User: A tyrosine lies on a strand beside a helix in my target, a DUF6566 domain-containing protein from Burkholderia. How does my 64-residue minibinder meet that site?

Target: MHKRIECHRDVFDGYEIIVESVQPAPGSTWMANVRVRKDGIESPRRYDFATEYETSDEATRAGIEIGRALVQSLRNAQRGID

Starting binder: MDRDDIQRVLRAMYRVARRAAEDGDEEDLEGLRNLAERYIREAEAAGDEELVRELRDFLREFHN

Modelled complex:
């Protein structure tokens, strides 16, 4: 039995927040990977949380919260690029 | 958000902040500071002084 990966996309403030929730082995806790995109252009930074979430939903919700906070900061930094 | 949700996000914030500090990514650190400050306002409104203290500990480690 291999790891499980569940993918979720959230659109926030004109950005796509992509959260992958990963259970590395059966019965283990979940972690999240968060990526942010705007207009098909992905931020070069990727955020991996090795955390102790008991469910995929918890990992996904944490990833969305982090992604939204980072989008707000990225918007200010990137408004001149758009 | 309830207390448990904020604590789960805070654990992730530590990992992101630690990596951002190693990489010199001031933009990510600023985003996490803003998130922590928002959660402090929510925890204060809920009267959850222990959660406020936990969130201020995060700020002290990465923004002091």
């Amino acid at each position: 039995m291999h790891k499980r990966i569940e993918c979720h996309r959230d659109v926030f403030d004109g950005y796509e927040i992509i959260v992958e929730s990963v259970q590395p082995a059966p019965g283990s806790t979940w972690m999240a990977n968060v990526r942010v995109r705007k207009d098909g252009i992905e931020s070069p930074r990727r955020y991996d949380f090795a955390t102790e979430y008991e469910t995929s939903d918890e990992a996904t919700r944490a990833g969305i919260e982090i992604g939204r906070a980072l989008v707000q900061s990225l918007r200010n930094a990137q408004r001149g690029i758009d | 958000m309830d207390r448990d949700d904020i604590q789960r996000v805070l654990r992730a914030m530590y990992r992101v902040a630690r990596r951002a500090a190693e990489d010199g990514d001031e933009e990510d650190l600023e985003g996490l500071r803003n998130l922590a400050e928002r959660y402090i306002r929510e925890a204060e409104a809920a009267g959850d002084e222990e959660l406020v203290r936990e969130l201020r500990d995060f700020l002290r480690e990465f923004h002091n």

Reply: Every structure and outcome here is a computed prediction, not a measurement. Two binder helices lie across the target strand bearing that tyrosine, Tyr47, and the target helix bearing Glu65, Ile66 and Ser73.

User: What does D28A do, in the binder's second helix?

Reply: The modelled interface improves, and this becomes the current lead. Binder Asp28 hydrogen-bonds to target Tyr47 and rests against it and Leu70. Alanine keeps some contact with the tyrosine, which now bonds to binder Asp25. That replacement may offset the loss, though it does not clearly explain a gain.

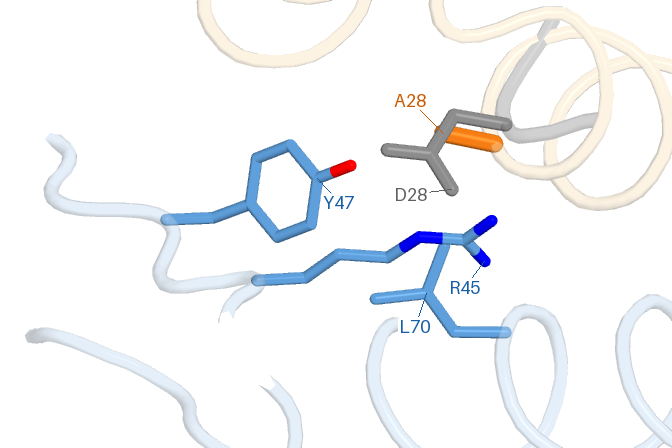
D28A near target Arg45, Tyr47 and Leu70, with the old side chain gray, the new one orange and target residues blue. The close-ups each come from a single predicted structure, whose polar contacts are dashed; the discussion ignores those that don't recur across predictions.

User: And E27I, next door?

Reply: It improves the modelled interface and joins D28A in the current lead. Binder Glu27 forms a salt bridge with target Arg45 and touches Ala77. Isoleucine instead lies against target Arg45, Ser73 and Leu74, keeping the backbone hydrogen bond to Ser73. An uncharged residue may better suit this partly nonpolar patch.

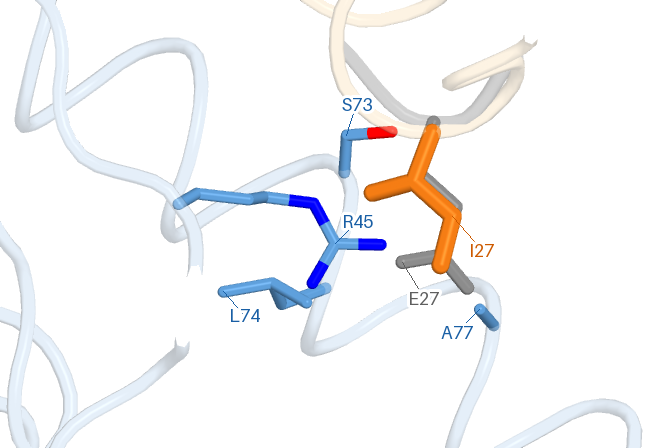
E27I beside target Arg45, Ser73, Leu74 and Ala77.

User: How does M1R+R15E+G31Y fare?

Reply: The modelled interface deteriorates sharply, leaving no reliable placement for the binder. In the current lead, binder Met1 touches target Glu65, binder Arg15 reaches target Phe49 through Thr51, and binder Gly31 grazes target Ala69 and Ser73. Tyrosine may not fit where glycine sits, but the two charge changes could also be responsible.

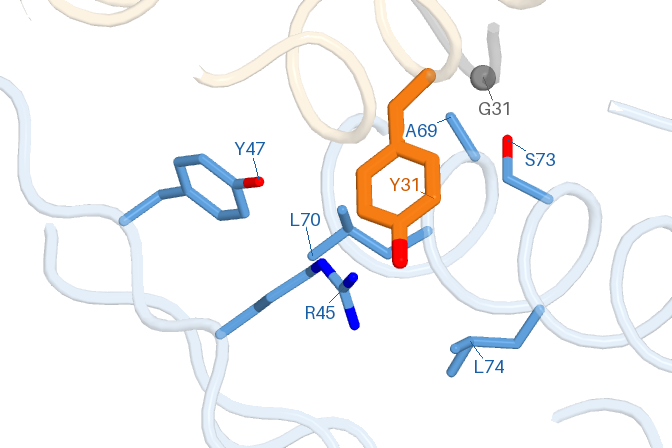
G31Y among target Tyr47, Ala69, Leu70 and Ser73.

User: What about V16L, in the first helix?

Reply: The modelled interface deteriorates, so valine stays. Both side chains touch target Tyr47 and Phe49, and leucine also reaches Ile66. However, binder Ala12 and Met13 lose their contact with that isoleucine, suggesting that the extra bulk disturbs neighbouring packing.

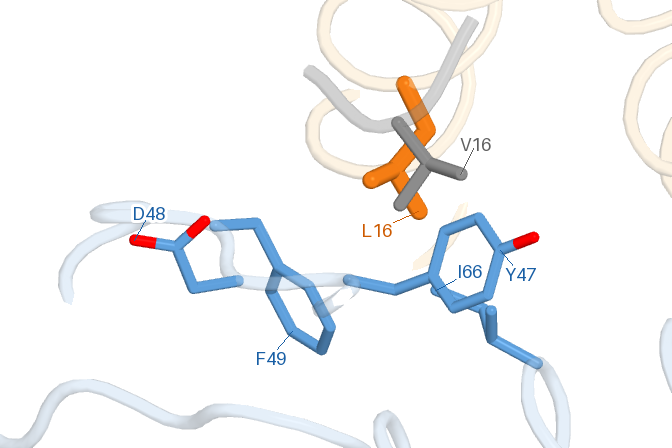
V16L with target Tyr47, Phe49 and Ile66.

User: What comes of R11Q+R15K+E30K?

Reply: The modelled interface holds about level, and the edits are not kept. Binder Gln11 loses arginine's contact with target Thr51, while binder Lys15 preserves the hydrogen bond to the backbone of target Ala50. Binder Lys30 gains a salt bridge with the target's terminal Asp82. These changes may cancel, or each may matter little.

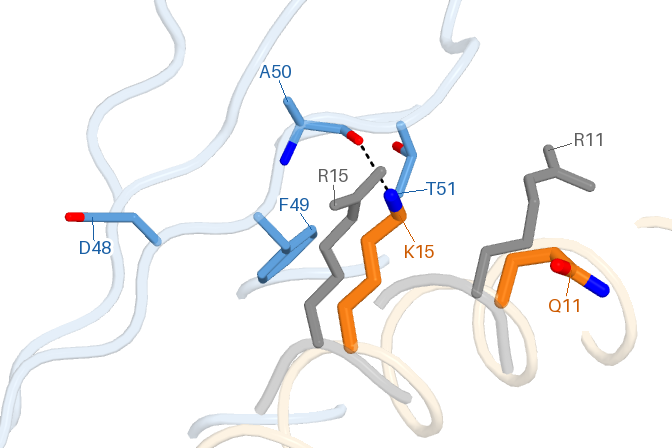
R15K and R11Q near target Phe49, Ala50 and Thr51.

User: And R15S+R19Q+A28D?

Reply: Here the modelled interface improves, giving a new current lead that keeps E27I and undoes D28A. In the binder's first helix, Ser15 gives up arginine's bond to the backbone of target Ala50, and both Ser15 and Gln19 hydrogen-bond to the backbone of target Asp48. Binder Asp28 regains its bond to target Tyr47. Neutral polar groups plausibly suit the strand's exposed backbone, but this trial cannot credit any single edit.

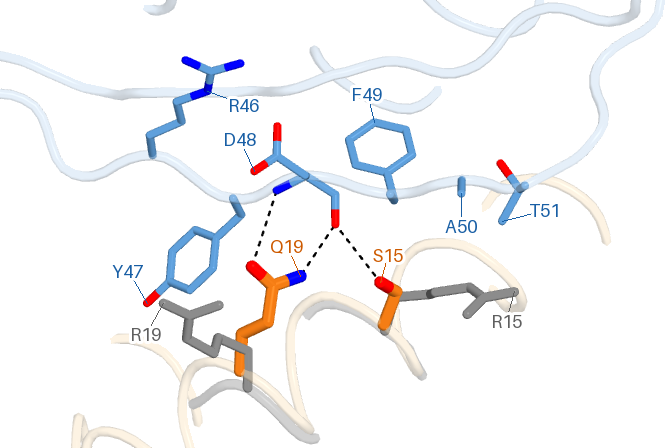
R15S and R19Q along target Tyr47, Asp48, Phe49 and Ala50.

User: What happens with A12Q, in the first helix?

Reply: It makes the modelled interface deteriorate. Binder Ala12 touches target Phe49, and glutamine adds hydrogen bonds to target Tyr53 and the backbone of Thr51. Meanwhile, binder Arg8 loses its backbone bond to that tyrosine, and binder Arg11 leaves the threonine. The new bonds seem to come at the neighbours' expense.

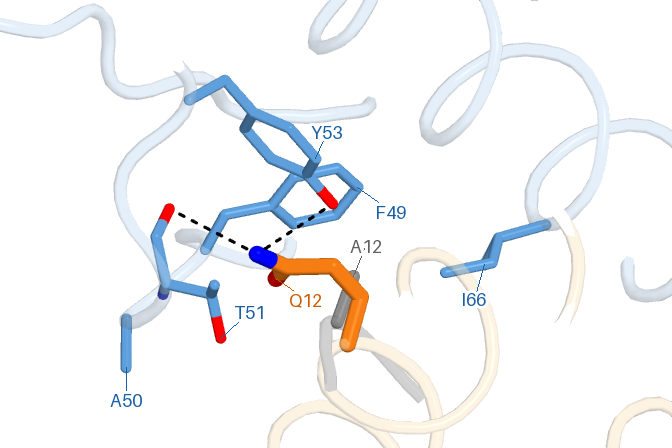
A12Q beside target Phe49, Thr51 and Tyr53.

User: How about V16K?

Reply: The modelled interface deteriorates severely, and no dependable complex emerges. In the current lead, binder Val16 nestles against target Tyr47 and Ile66. Lysine probably brings too much length to this nonpolar spot, along with a charge that is costly to bury.

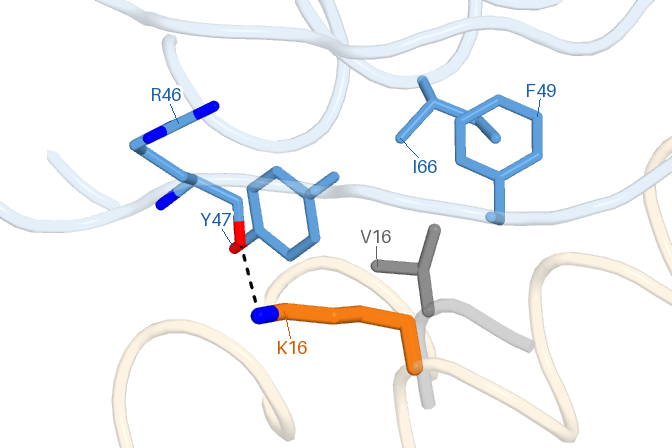
V16K among target Tyr47, Phe49 and Ile66.

User: What does A20K+D28E+Y39R give?

Reply: A large deterioration of the modelled interface, with the binder's position left uncertain. Before the edits, binder Ala20 and Asp28 both meet target Tyr47, and binder Tyr39 hydrogen-bonds to target Glu65. Longer charged side chains might crowd the target's tyrosine, but the three effects cannot be separated.

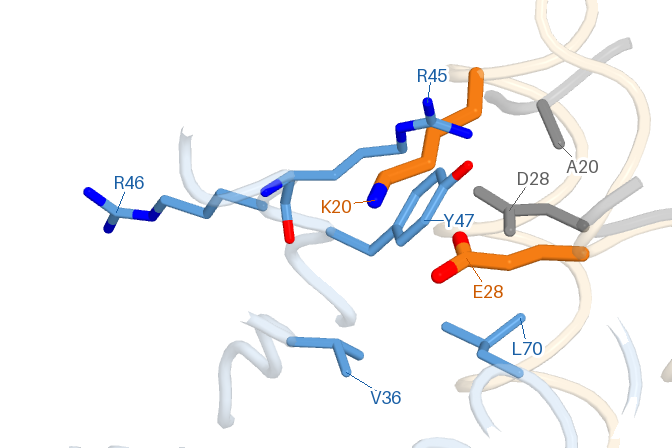
D28E and A20K, overlaid on the earlier design's pose, near target Arg45, Tyr47 and Leu70.

User: And I27Q+E30S+Y39N, all in the second helix?

Reply: Together they make the modelled interface deteriorate. Binder Gln27 keeps isoleucine's contacts, and Ser30, like glutamate, only skims target Ser73. The shorter Asn39 loses the bond to target Glu65, and binder Gly31 loses its backbone bond to target Ser73. Those losses are plausible causes, though neither is isolated.

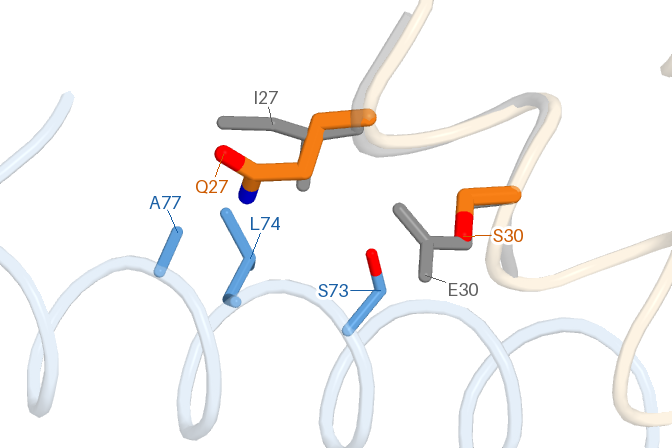
I27Q and E30S by target Ser73, Leu74 and Ala77.

User: What follows from L35V, on the same helix?

Reply: The modelled interface deteriorates greatly. Binder Leu35 spans target Ile66 and Ala69, whereas valine reaches only Ala69. Binder Ser15 and Ala20 also lose contact with target Phe49 and Tyr47, respectively, although other packing appears. Leucine's reach seems important, and valine is also less favorable in helices.

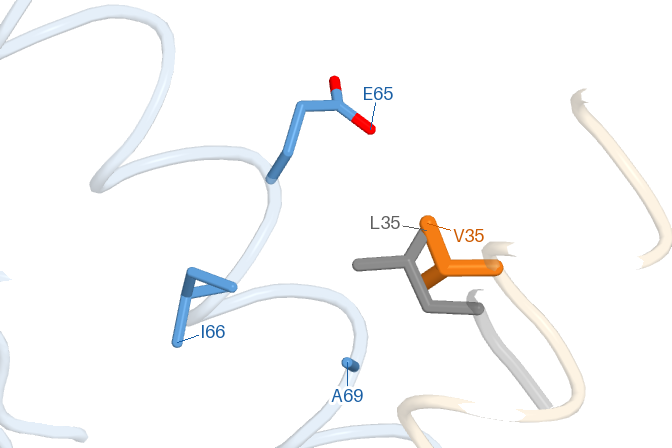
L35V opposite target Glu65, Ile66 and Ala69.

User: How does I27N compare?

Reply: The modelled interface is essentially unchanged, so isoleucine stays. Asparagine trades contact with target Leu74 and Ala77 for further hydrogen bonding to Ser73. Since a polar residue does about as well, the earlier gain from E27I may owe more to removing glutamate than to adding a hydrophobic group.

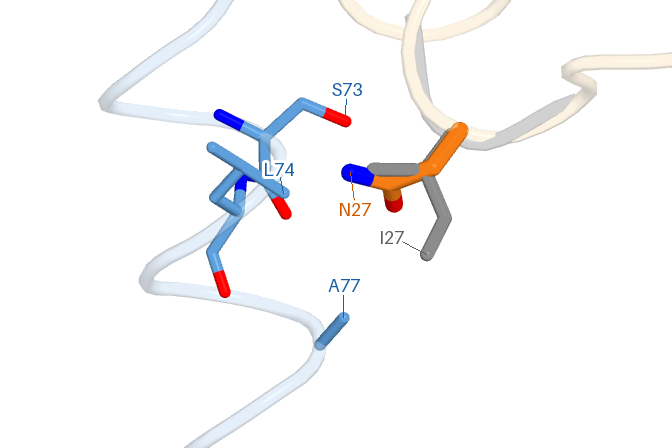
I27N alongside target Ser73, Leu74 and Ala77.

User: What about R11M+Q19M+E30Y?

Reply: This trial sees the modelled interface deteriorate steeply. Binder Met11 only brushes target Thr51, and binder Tyr30 finds target Gln72 and Asn76. Methionine cannot keep the bond from binder Gln19 to the backbone of target Asp48, and the bond from binder Ser15 disappears too. Losing that hold on the strand may contribute, though any of the edits could matter.

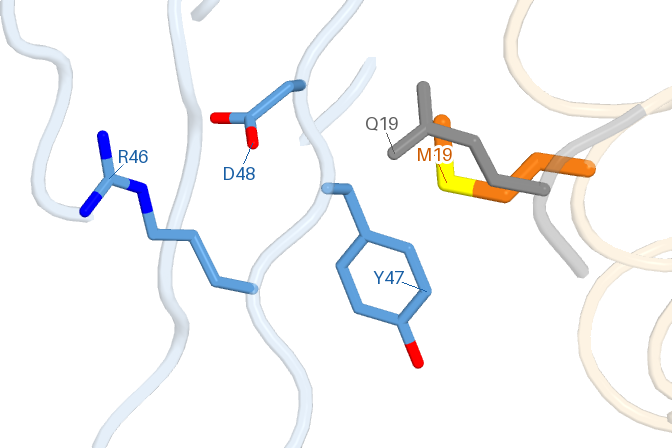
Q19M near target Arg46, Tyr47 and Asp48.

User: And S15F alone?

Reply: It leaves the modelled interface about where it is, and serine is retained. Phenylalanine lacks serine's bond to the backbone of target Asp48, but spreads over Phe49, Ala50 and Thr51. Broader packing apparently compensates for the missing bond.

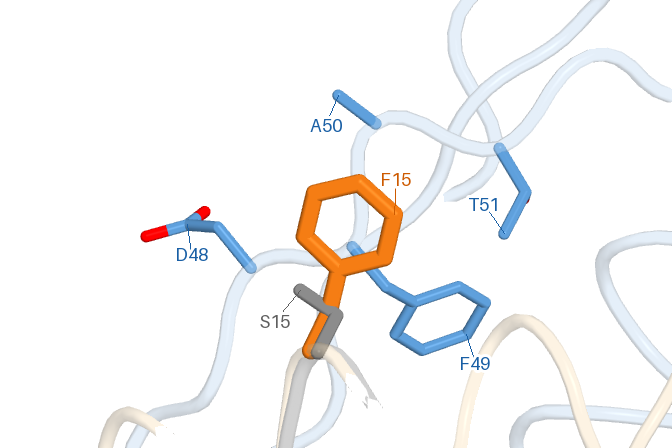
S15F with target Asp48, Phe49, Ala50 and Thr51.

User: What is the result of S15Q+G31F+R38D?

Reply: The modelled interface deteriorates drastically, with no trustworthy bound arrangement. In the current lead, binder Ser15 bonds to the target strand, binder Gly31 to target Ser73, and binder Arg38 pairs with target Glu65. Aspartate could repel that glutamate, and a ring replacing glycine could again obstruct the approach. Neither is tested alone.

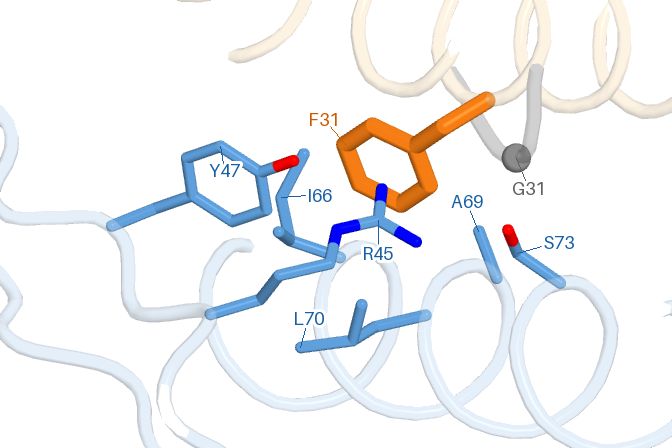
G31F amid target Tyr47, Ala69, Leu70 and Ser73.

User: How does Q19N do?

Reply: The modelled interface deteriorates. Asparagine still touches target Tyr47 but loses glutamine's hydrogen bond to the backbone of Asp48. It carries the same amide on a chain one carbon shorter, so reach is the likely problem.

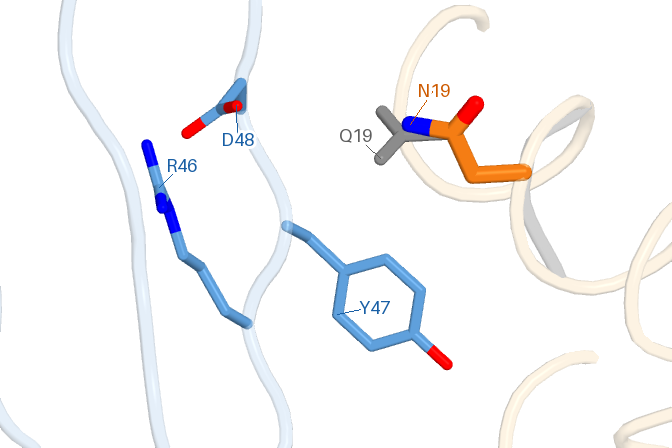
Q19N beside target Arg46, Tyr47 and Asp48.

User: And R8W+V16M+I27N?

Reply: The modelled interface deteriorates heavily, and the binder cannot be placed with confidence. Tryptophan cannot reproduce the salt bridge from binder Arg8 to target Glu58, and methionine may crowd the spot where binder Val16 meets target Tyr47 and Ile66. I27N alone changes little, which points toward the other edits or the combination.

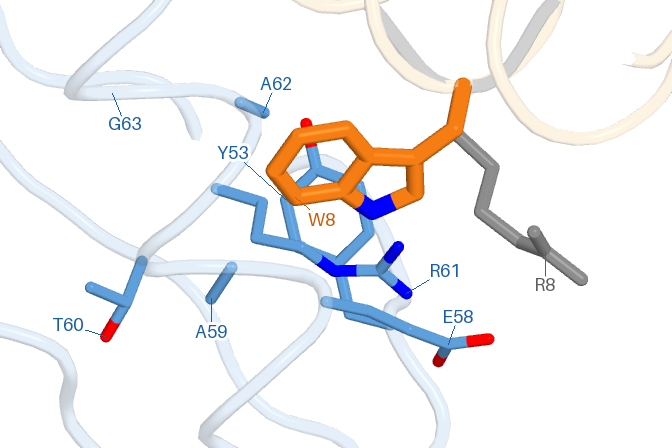
R8W, overlaid on the earlier design's pose, near target Tyr53, Glu58 and Arg61.

User: Which design is best overall?

Reply: The current lead, which differs from the start by R15S+R19Q+E27I. Its modelled interface is greatly improved and confidently predicted.

Final binder: MDRDDIQRVLRAMYSVARQAAEDGDEIDLEGLRNLAERYIREAEAAGDEELVRELRDFLREFHN

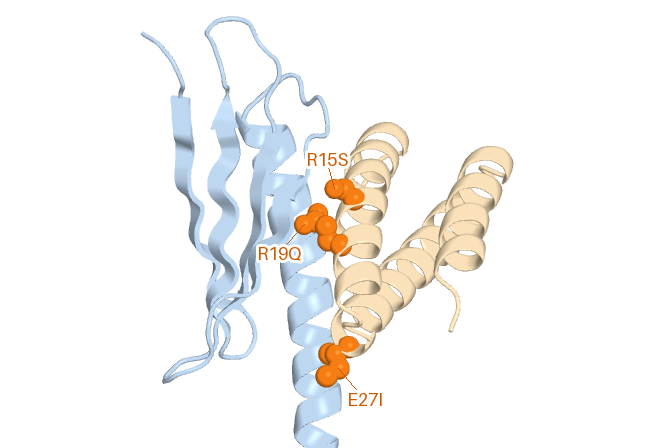
The whole final complex, with the target pale blue, the binder pale orange and side chains that differ from the start as orange spheres.

User: What does this target want from a binder?

Reply: The predictions favor a closely fitted nonpolar centre: binder Ala12 against target Phe49, Val16 against target Tyr47 and Ile66, and Leu35 against target Ile66 and Ala69. Along the strand, they favor binder Gln19, long enough to bond to the backbone of target Asp48. Binder position 15 accepts serine or phenylalanine, and position 27 suits uncharged isoleucine or asparagine.

Around the edge, the best design pairs binder Asp5, Arg8, Asp25 and Arg38 with target Arg61, Glu58, Arg45 and Glu65, respectively, though no trial isolates these salt bridges. Binder Tyr39 bonds to target Glu65, and binder Asp28 to target Tyr47, although alanine also serves at 28.

The predictions disfavor longer side chains at binder positions 12 and 16, shortening Gln19 or Leu35 and, less certainly, replacing Gly31 with a ring. They give little reward for new contacts that displace those of neighbouring residues.